We started from a 79-residue minibinder set against a DUF1885 family protein from Bacillales, with its third helix lying across the target's strands and neighbouring loops. Every structure here was a prediction, and effects on binding were computed from those models rather than measured.

The target sequence: MKLQSAYIYFVDGSTAASASIDDVKAKFTRYVDMTTKTGKQLGWTYADAAFPYTLEERPDGKDAWFLLKGKDPNMYKAIVVGVGSKNENGSEKHYIQVSLPESATHGDKNKANEYCRYLARDYKAELHLFNNRIQYFQPRKP

The starting binder: SLEERERRAYARRLRILRRFLRAVEAGASESVVDAIAREFESFARRASARGLLSDDNILIAFQFERSVAKYRDEVRRRQ

Predicted starting complex, target first:
Amino acid sequence: MKLQSAYIYFVDGSTAASASIDDVKAKFTRYVDMTTKTGKQLGWTYADAAFPYTLEERPDGKDAWFLLKGKDPNMYKAIVVGVGSKNENGSEKHYIQVSLPESATHGDKNKANEYCRYLARDYKAELHLFNNRIQYFQPRKP
Amino acid sequence: SLEERERRAYARRLRILRRFLRAVEAGASESVVDAIAREFESFARRASARGLLSDDNILIAFQFERSVAKYRDEVRRRQ
Repeated sequence: MKLQSAYIYFVDGSTAASASIDDVKAKFTRYVDMTTKTGKQLGWTYADAAFPYTLEERPDGKDAWFLLKGKDPNMYKAIVVGVGSKNENGSEKHYIQVSLPESATHGDKNKANEYCRYLARDYKAELHLFNNRIQYFQPRKP
Repeated sequence: SLEERERRAYARRLRILRRFLRAVEAGASESVVDAIAREFESFARRASARGLLSDDNILIAFQFERSVAKYRDEVRRRQ
């Protein structure tokens, strides 16, 4: 009933210490490119099924967040993606935030989980899911 | 119209967010800041129930949540 967020934390073992909003946009561009190539192999609608959103930037979200606006709002309404940091024991802990608005559909929830896992796996990061479960993609020490 | 109602809802959310930010900047007590946050959340719930779900209303709710989180983080830092 309220806006819910998942967080992808950059931790020891991640591929970077942080990501800019432009870095995250580039990850989505790559995701779309990969699904478009798969769509040509499997049929023209696969890419729309994989990424049913238009990425929209706003002046007030510059350097901070962007909107994934559903192409068909009955099936996919919106996801908001942002970057930030928080203080943890005297140091900054950087993250990517993926948020579902109150109006989010079941489709939005499913896609948000898919994109969270894609980003966390690619960055080898620590994923804190919408249901408060944690998935670890960073390498473990020997 | 729905559009007009959505614009009025956004305008009201924006006014409450500005009051929240001003209260934080002025060093208002936690109880004052929390009351403004509760006012925003209460209005947002009612607006959502009435279908006032434009992109602007989605984005201002997101911005508000981040502003509250930043405030909470700062309070914890001082403790």

Along that helix, Asp55 and Asp56 faced positively charged target residues, while Ile58, Leu59 and Phe62 rested on a patch that included the target's Trp65, Val80 and Pro101. The helix continued across the surface with the polar Gln63, Glu65, Arg66, Asp73 and Arg77. Ser48 in the binder's second helix and Leu53 in the following loop also reached the target.

The first candidate was Q63W, replacing a glutamine that hydrogen-bonded to the target's Asp60 and lay against its Trp65. The predicted binding outlook was strongly negative next to the starting design. The variant could not be placed reliably on the target, perhaps because a bulky indole could not reproduce the glutamine's polar contact.

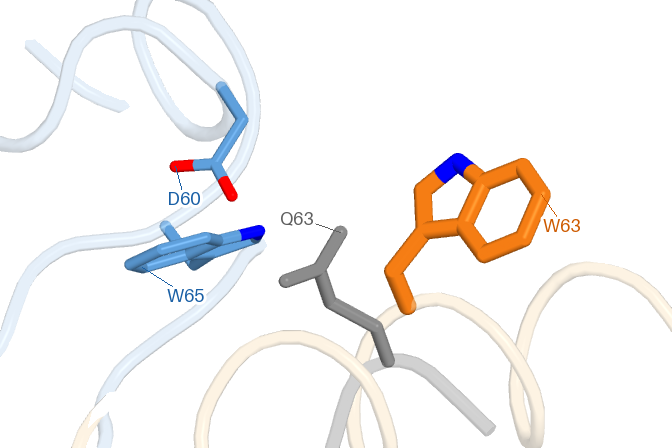
Q63W beside the target's Asp60 and Trp65, with the old side chain gray, the new one orange and target residues blue. Dashes in these pictures mark polar contacts in a single prediction; the text counts only contacts that most of the models share.

Next came D55F. The aspartate had touched the target's Leu67 and formed a salt bridge with its Lys69, but sat near its similarly charged Glu56. The mutation left a far stronger predicted binder, and was carried forward. The ring contacted target residues Leu67, Lys69, Lys77 and Ala78, while the binder's Glu65 and Arg66 added contacts. Broader packing and less repulsion may have helped, at least in this version of the binder.

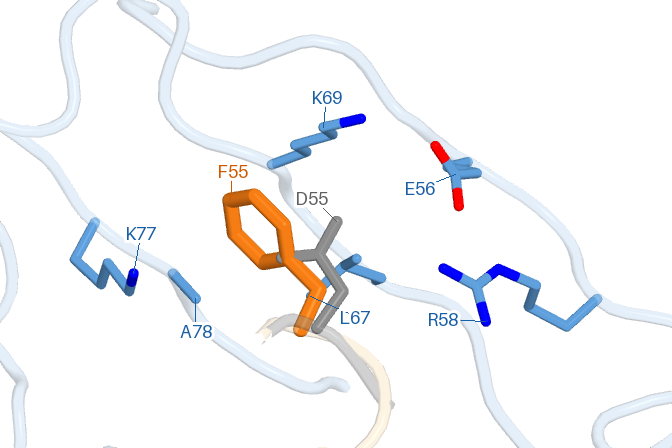
D55F with the target's Glu56, Leu67, Lys69, Lys77 and Ala78.

On that new background, I58Y replaced an isoleucine resting on the target's Pro101. Next to the best design so far, this variant was predicted to bind far worse. No dependable complex emerged, so I can only suggest that the site lacked room for a tyrosine ring.

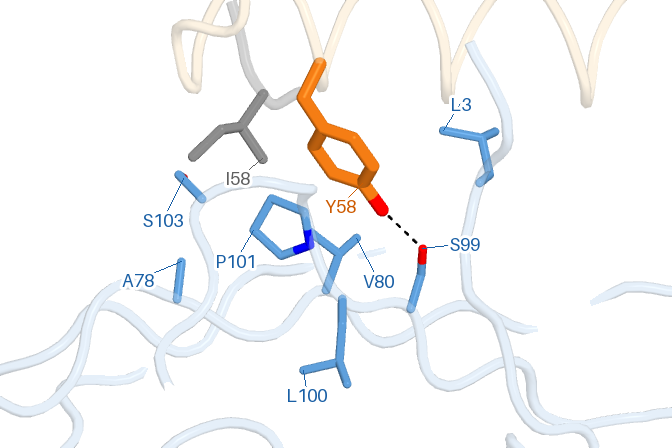
I58Y with the target's Ala78, Val80, Ser99 and Pro101.

F62K changed a phenylalanine nestled among the target's Leu3, Trp65, Val80, Gln97 and Ser99. Given this mutation, the expected binding was greatly diminished. The binder's position became uncertain, plausibly because a flexible, charged lysine was a poor substitute for a broad ring in largely nonpolar surroundings.

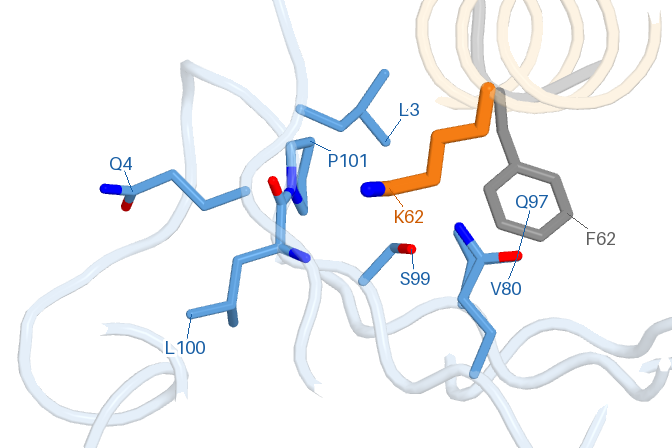
F62K, laid onto the earlier design's pose, with the target's Leu3, Val80, Gln97 and Ser99.

In the binder's loop, L53N replaced a leucine that touched the target's Ser103 and hydrogen-bonded through its backbone to the target's Lys77. This variant was a stronger predicted binder than the best design so far, and the mutation joined D55F. Asparagine kept both contacts, while the binder's Glu65 lost a hydrogen bond to the target's Leu3 backbone. The contacts did not explain the gain, though asparagine may have suited the loop's shape.

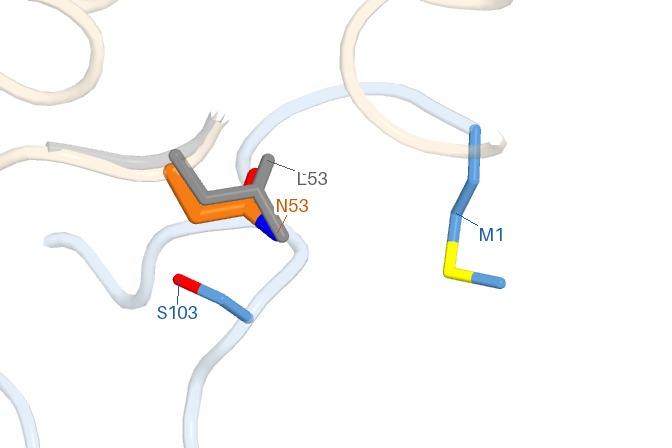
L53N with the target's Met1 and Ser103.

F62V put valine where the ring had met the target's Leu3, Trp65, Val80, Gln97 and Ser99. The computed outcome, against the best design so far, was a large loss. There was no trustworthy placement to inspect, but hydrophobicity alone seemed insufficient, since valine was probably too short to span the patch.

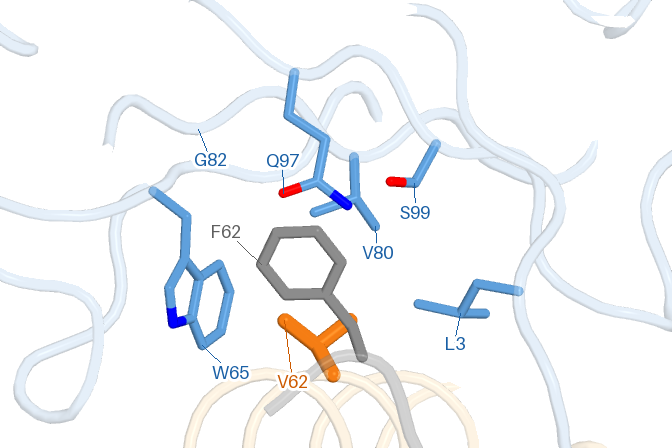
F62V with the target's Leu3, Trp65, Val80, Gln97 and Ser99.

Near the binder's end, R77H replaced an arginine lying against the target's Asn87. The predicted binding outlook was neutral, so arginine stayed. Histidine kept that contact, and the binder's Glu65 gained a hydrogen bond to the target's Ser5. A full positive charge appeared unnecessary here.

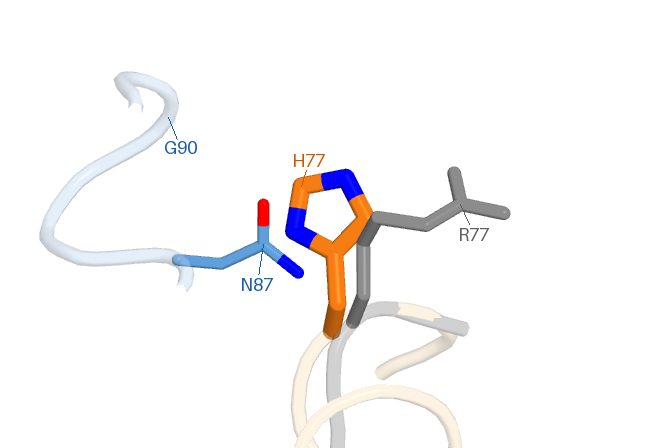
R77H with the target's Asn87 and Gly90.

With F62T, threonine took the place of the ring amid the target's Leu3, Trp65, Val80, Gln97 and Ser99. This left a much weaker binder in the prediction, with no convincing bound arrangement. Threonine, shaped like valine but more polar, presumably also lacked the broad nonpolar face the site favored.

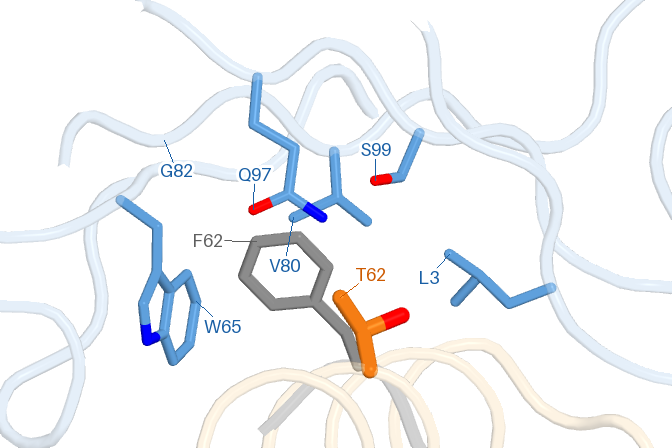
F62T, laid onto the earlier design's pose, with the target's Leu3, Trp65, Val80, Gln97 and Ser99.

In the second helix, S48G removed a serine that hydrogen-bonded to the target's Glu102. The variant was modelled to bind about as well as the best design so far, and was not adopted. Glycine only grazed that glutamate, suggesting that the bond had been worth little, as often happens where water competes.

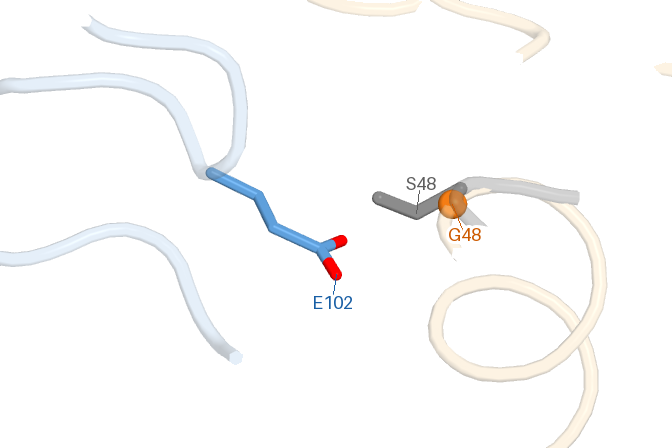
S48G with the target's Glu102.

L59Y replaced a leucine seated against the target's Arg58, Trp65, Leu67 and Val80. Binding was expected to be sharply diminished. Tyrosine reached the target's Asp60 and hydrogen-bonded to its Trp65 and Gly61 backbone, but let go of Leu67 and Val80. The binder's Gln63, Arg66 and Arg77 also lost contacts. New hydrogen bonds apparently could not repay the lost nonpolar fit and the disruption along the helix.

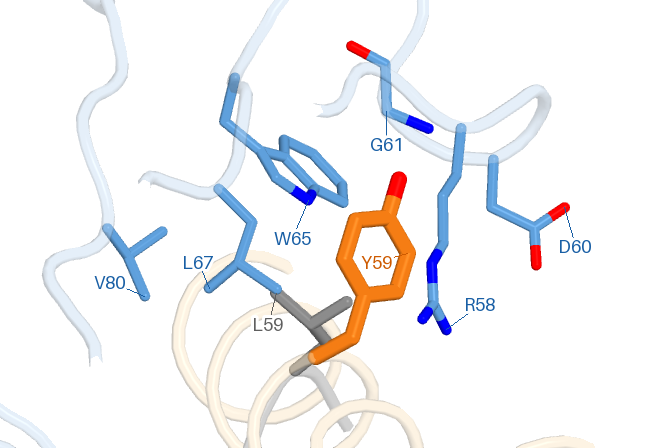
L59Y with the target's Arg58, Asp60, Gly61, Trp65, Leu67 and Val80.

Then came D56S, at an aspartate that formed a salt bridge with the target's Arg58. This variant was a far weaker predicted binder than the best design so far. Short, neutral serine scarcely reached the arginine, which pointed to the charge pair as an important anchor.

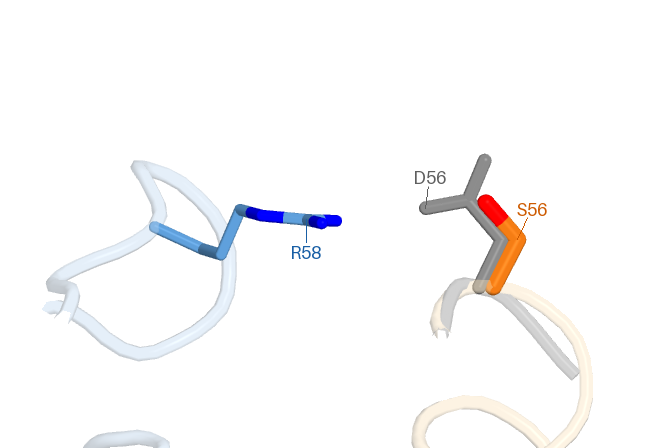
D56S with the target's Arg58.

A44M lengthened a second-helix alanine that just brushed the target's Glu102. The computed outcome, relative to the best design so far, was a loss. Methionine found no lasting partner on the target, and the contacts offered no clear reason for the decline.

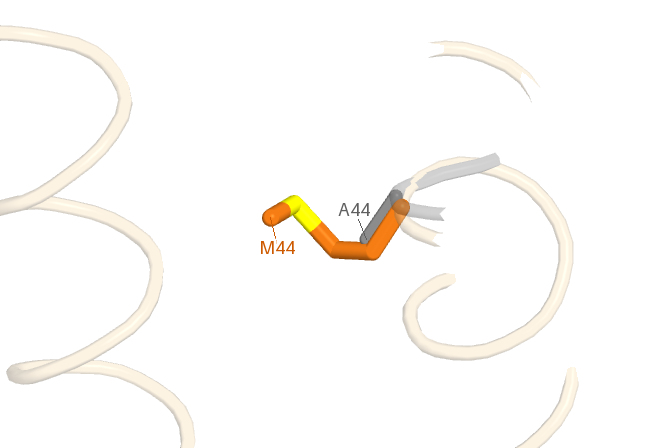
A44M, with no target residue near enough to draw.

R66Q replaced an arginine that hydrogen-bonded to the target's Val83 backbone and Gln97, and also leaned on the latter. The predicted outlook for binding was strongly negative, and the complex could not be modelled with confidence. Glutamine probably lacked the reach and the array of hydrogen-bond donors to join both partners.

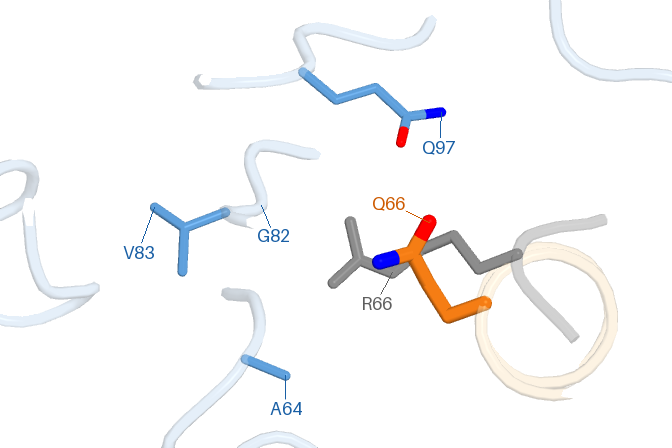
R66Q with the target's Ala64, Gly82, Val83 and Gln97.

Q63H put histidine where glutamine had engaged the target's Asp60 and Trp65. It left a weaker predicted binder. Histidine held no consistent target contact, and the binder's Phe55 slipped away from the target's Lys77. As with tryptophan, a rigid ring may have been unable to meet the aspartate as a flexible chain could.

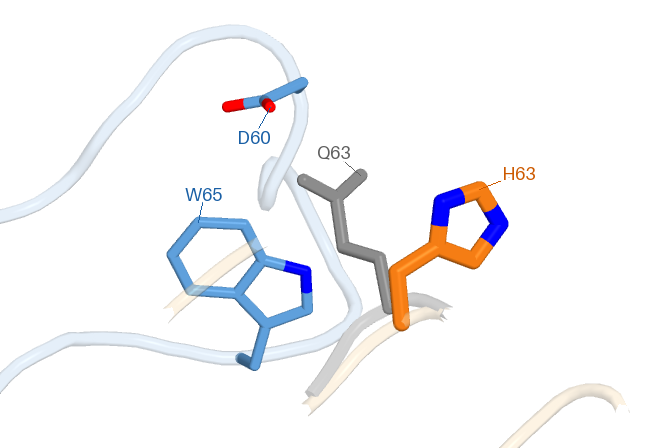
Q63H with the target's Asp60 and Trp65.

R77A trimmed the arginine beside the target's Asn87 to a methyl group. Next to the best design so far, it was predicted to bind about equally well, and arginine again stayed. Alanine hardly met the asparagine, so, taken with the histidine result, this contact seemed dispensable.

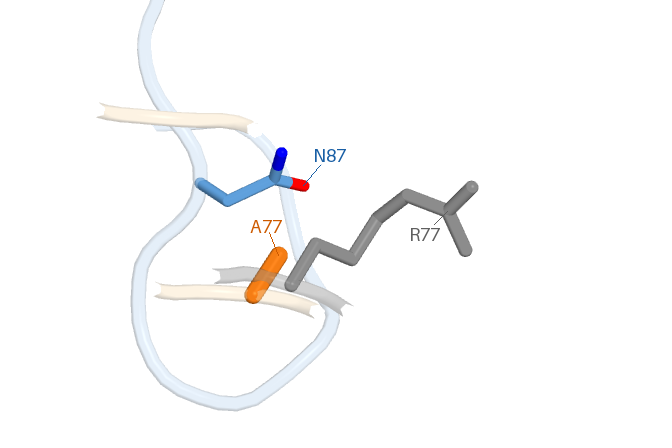
R77A with the target's Asn87.

Over in the first helix, R13L changed an arginine with no persistent target contact. Given this mutation, the expected binding improved, and it was kept alongside D55F and L53N. Leucine did not engage the target either, but the binder's Ala44 and Ser48 now lay against the target's Met1, with Ala44 making a backbone-to-backbone hydrogen bond. The effect was presumably indirect, perhaps through how the binder's helices settled together.

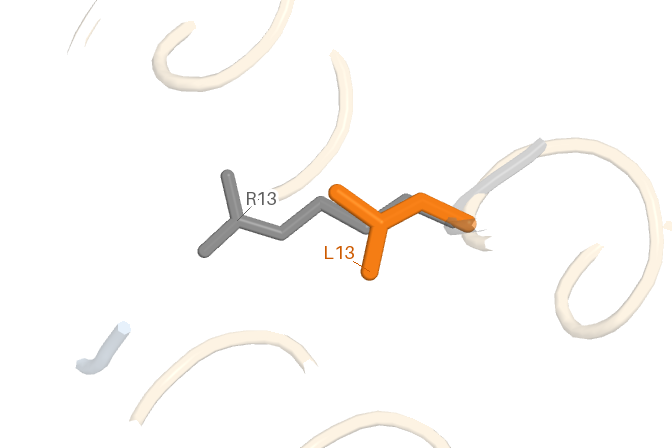
R13L, with no target residue near enough to draw.

A44S added a hydroxyl to the alanine that now met the target's Met1. This variant was essentially no different in predicted binding from the best design so far, so alanine remained. Serine preserved the contacts and added a hydrogen bond to that methionine's backbone, which perhaps only replaced a bond to water.

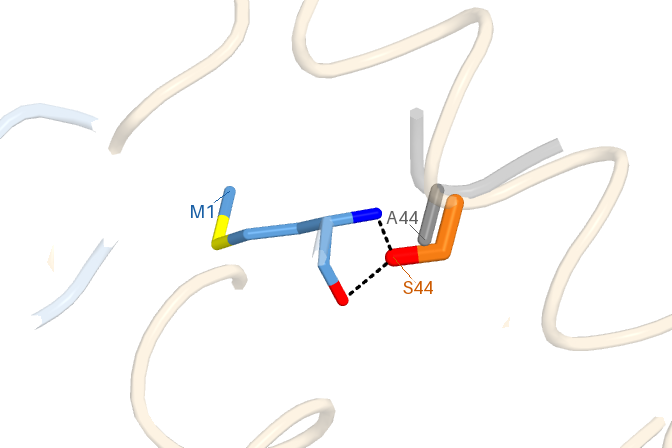
A44S with the target's Met1.

F55D restored the original aspartate where the ring had contacted the target's Leu67, Lys69, Lys77 and Ala78. The computed outcome against the best design so far was a wash, and phenylalanine stayed. Aspartate touched the target's Leu67, paired again with its Lys69 and sat near its Glu56, while the binder's Asn57 picked up the target's Met1. The ring's earlier advantage thus seemed to depend on background, since L53N and R13L had arrived in between, though the contacts did not establish why.

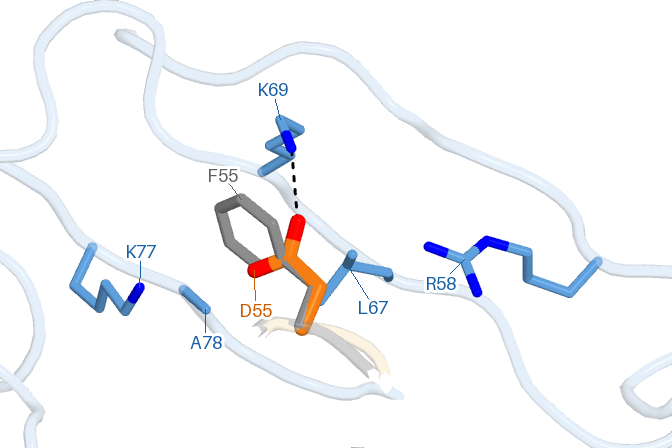
F55D with the target's Arg58, Leu67, Lys69, Lys77 and Ala78.

Q63R placed arginine where glutamine had hydrogen-bonded to the target's Asp60 and rested on its Trp65. The predicted binding outlook was neutral, and glutamine was retained. Arginine touched both partners and formed a salt bridge with the aspartate, and the binder's Asn57 again met the target's Met1. A flexible hydrogen-bond donor seemed sufficient, with no evident bonus for charge.

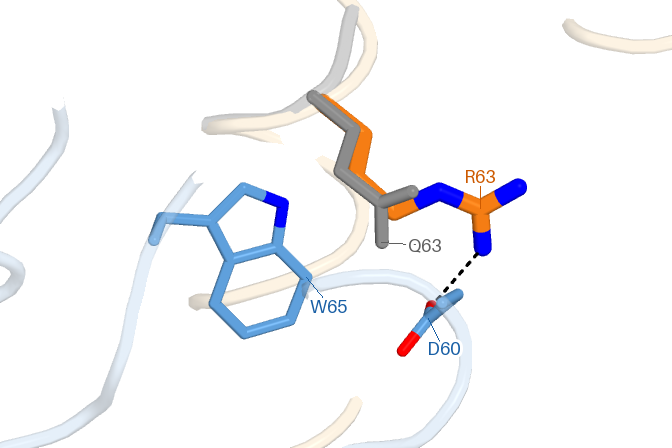
Q63R with the target's Asp60 and Trp65.

The best design overall carried R13L, L53N and D55F. It was predicted to bind far better than the start, and its interface was modelled with confidence.

Its sequence: SLEERERRAYARLLRILRRFLRAVEAGASESVVDAIAREFESFARRASARGLNSFDNILIAFQFERSVAKYRDEVRRRQ

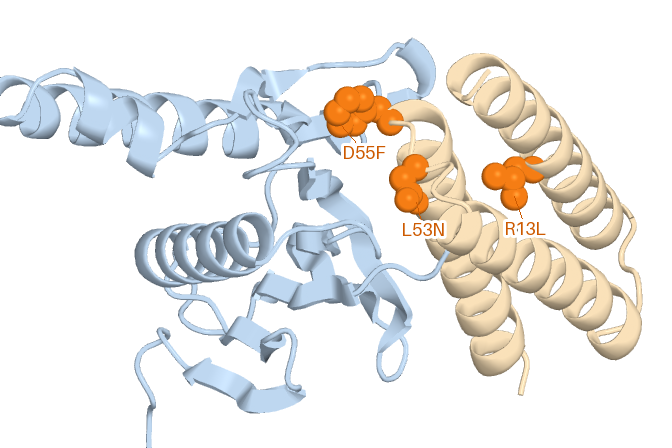
The whole final complex, with the target pale blue, the binder pale orange and side chains that differ from the start as orange spheres.

So what did this target want from a binder? The predictions favored a closely fitted nonpolar core on the third helix: isoleucine at 58 against the target's Pro101, leucine at 59 reaching its Leu67 and Val80, and a broad aromatic ring at 62 among its Leu3, Trp65 and Val80. Around that core, they favored an acid at 56 for the target's Arg58, glutamine or arginine at 63 for its Asp60, and arginine at 66 for its Val83 backbone and Gln97.

Elsewhere on the binder, the predictions preferred asparagine at 53 and leucine at 13, probably for indirect reasons. Phenylalanine at 55 helped greatly at first, although aspartate matched it in the final background. Positions 48 and 77 tolerated smaller residues, and 44 accepted serine, whereas methionine had fared worse in an earlier background. Glu65 and Asp73 made contacts but were never varied, so their worth remained untested.

Above all, the predictions argued against tyrosine at 58 or 59, small or charged residues at 62, rings at 63, and shorter, neutral replacements at 56 or 66. They favored preserving the fit of the core and its polar anchors over simply adding hydrogen bonds.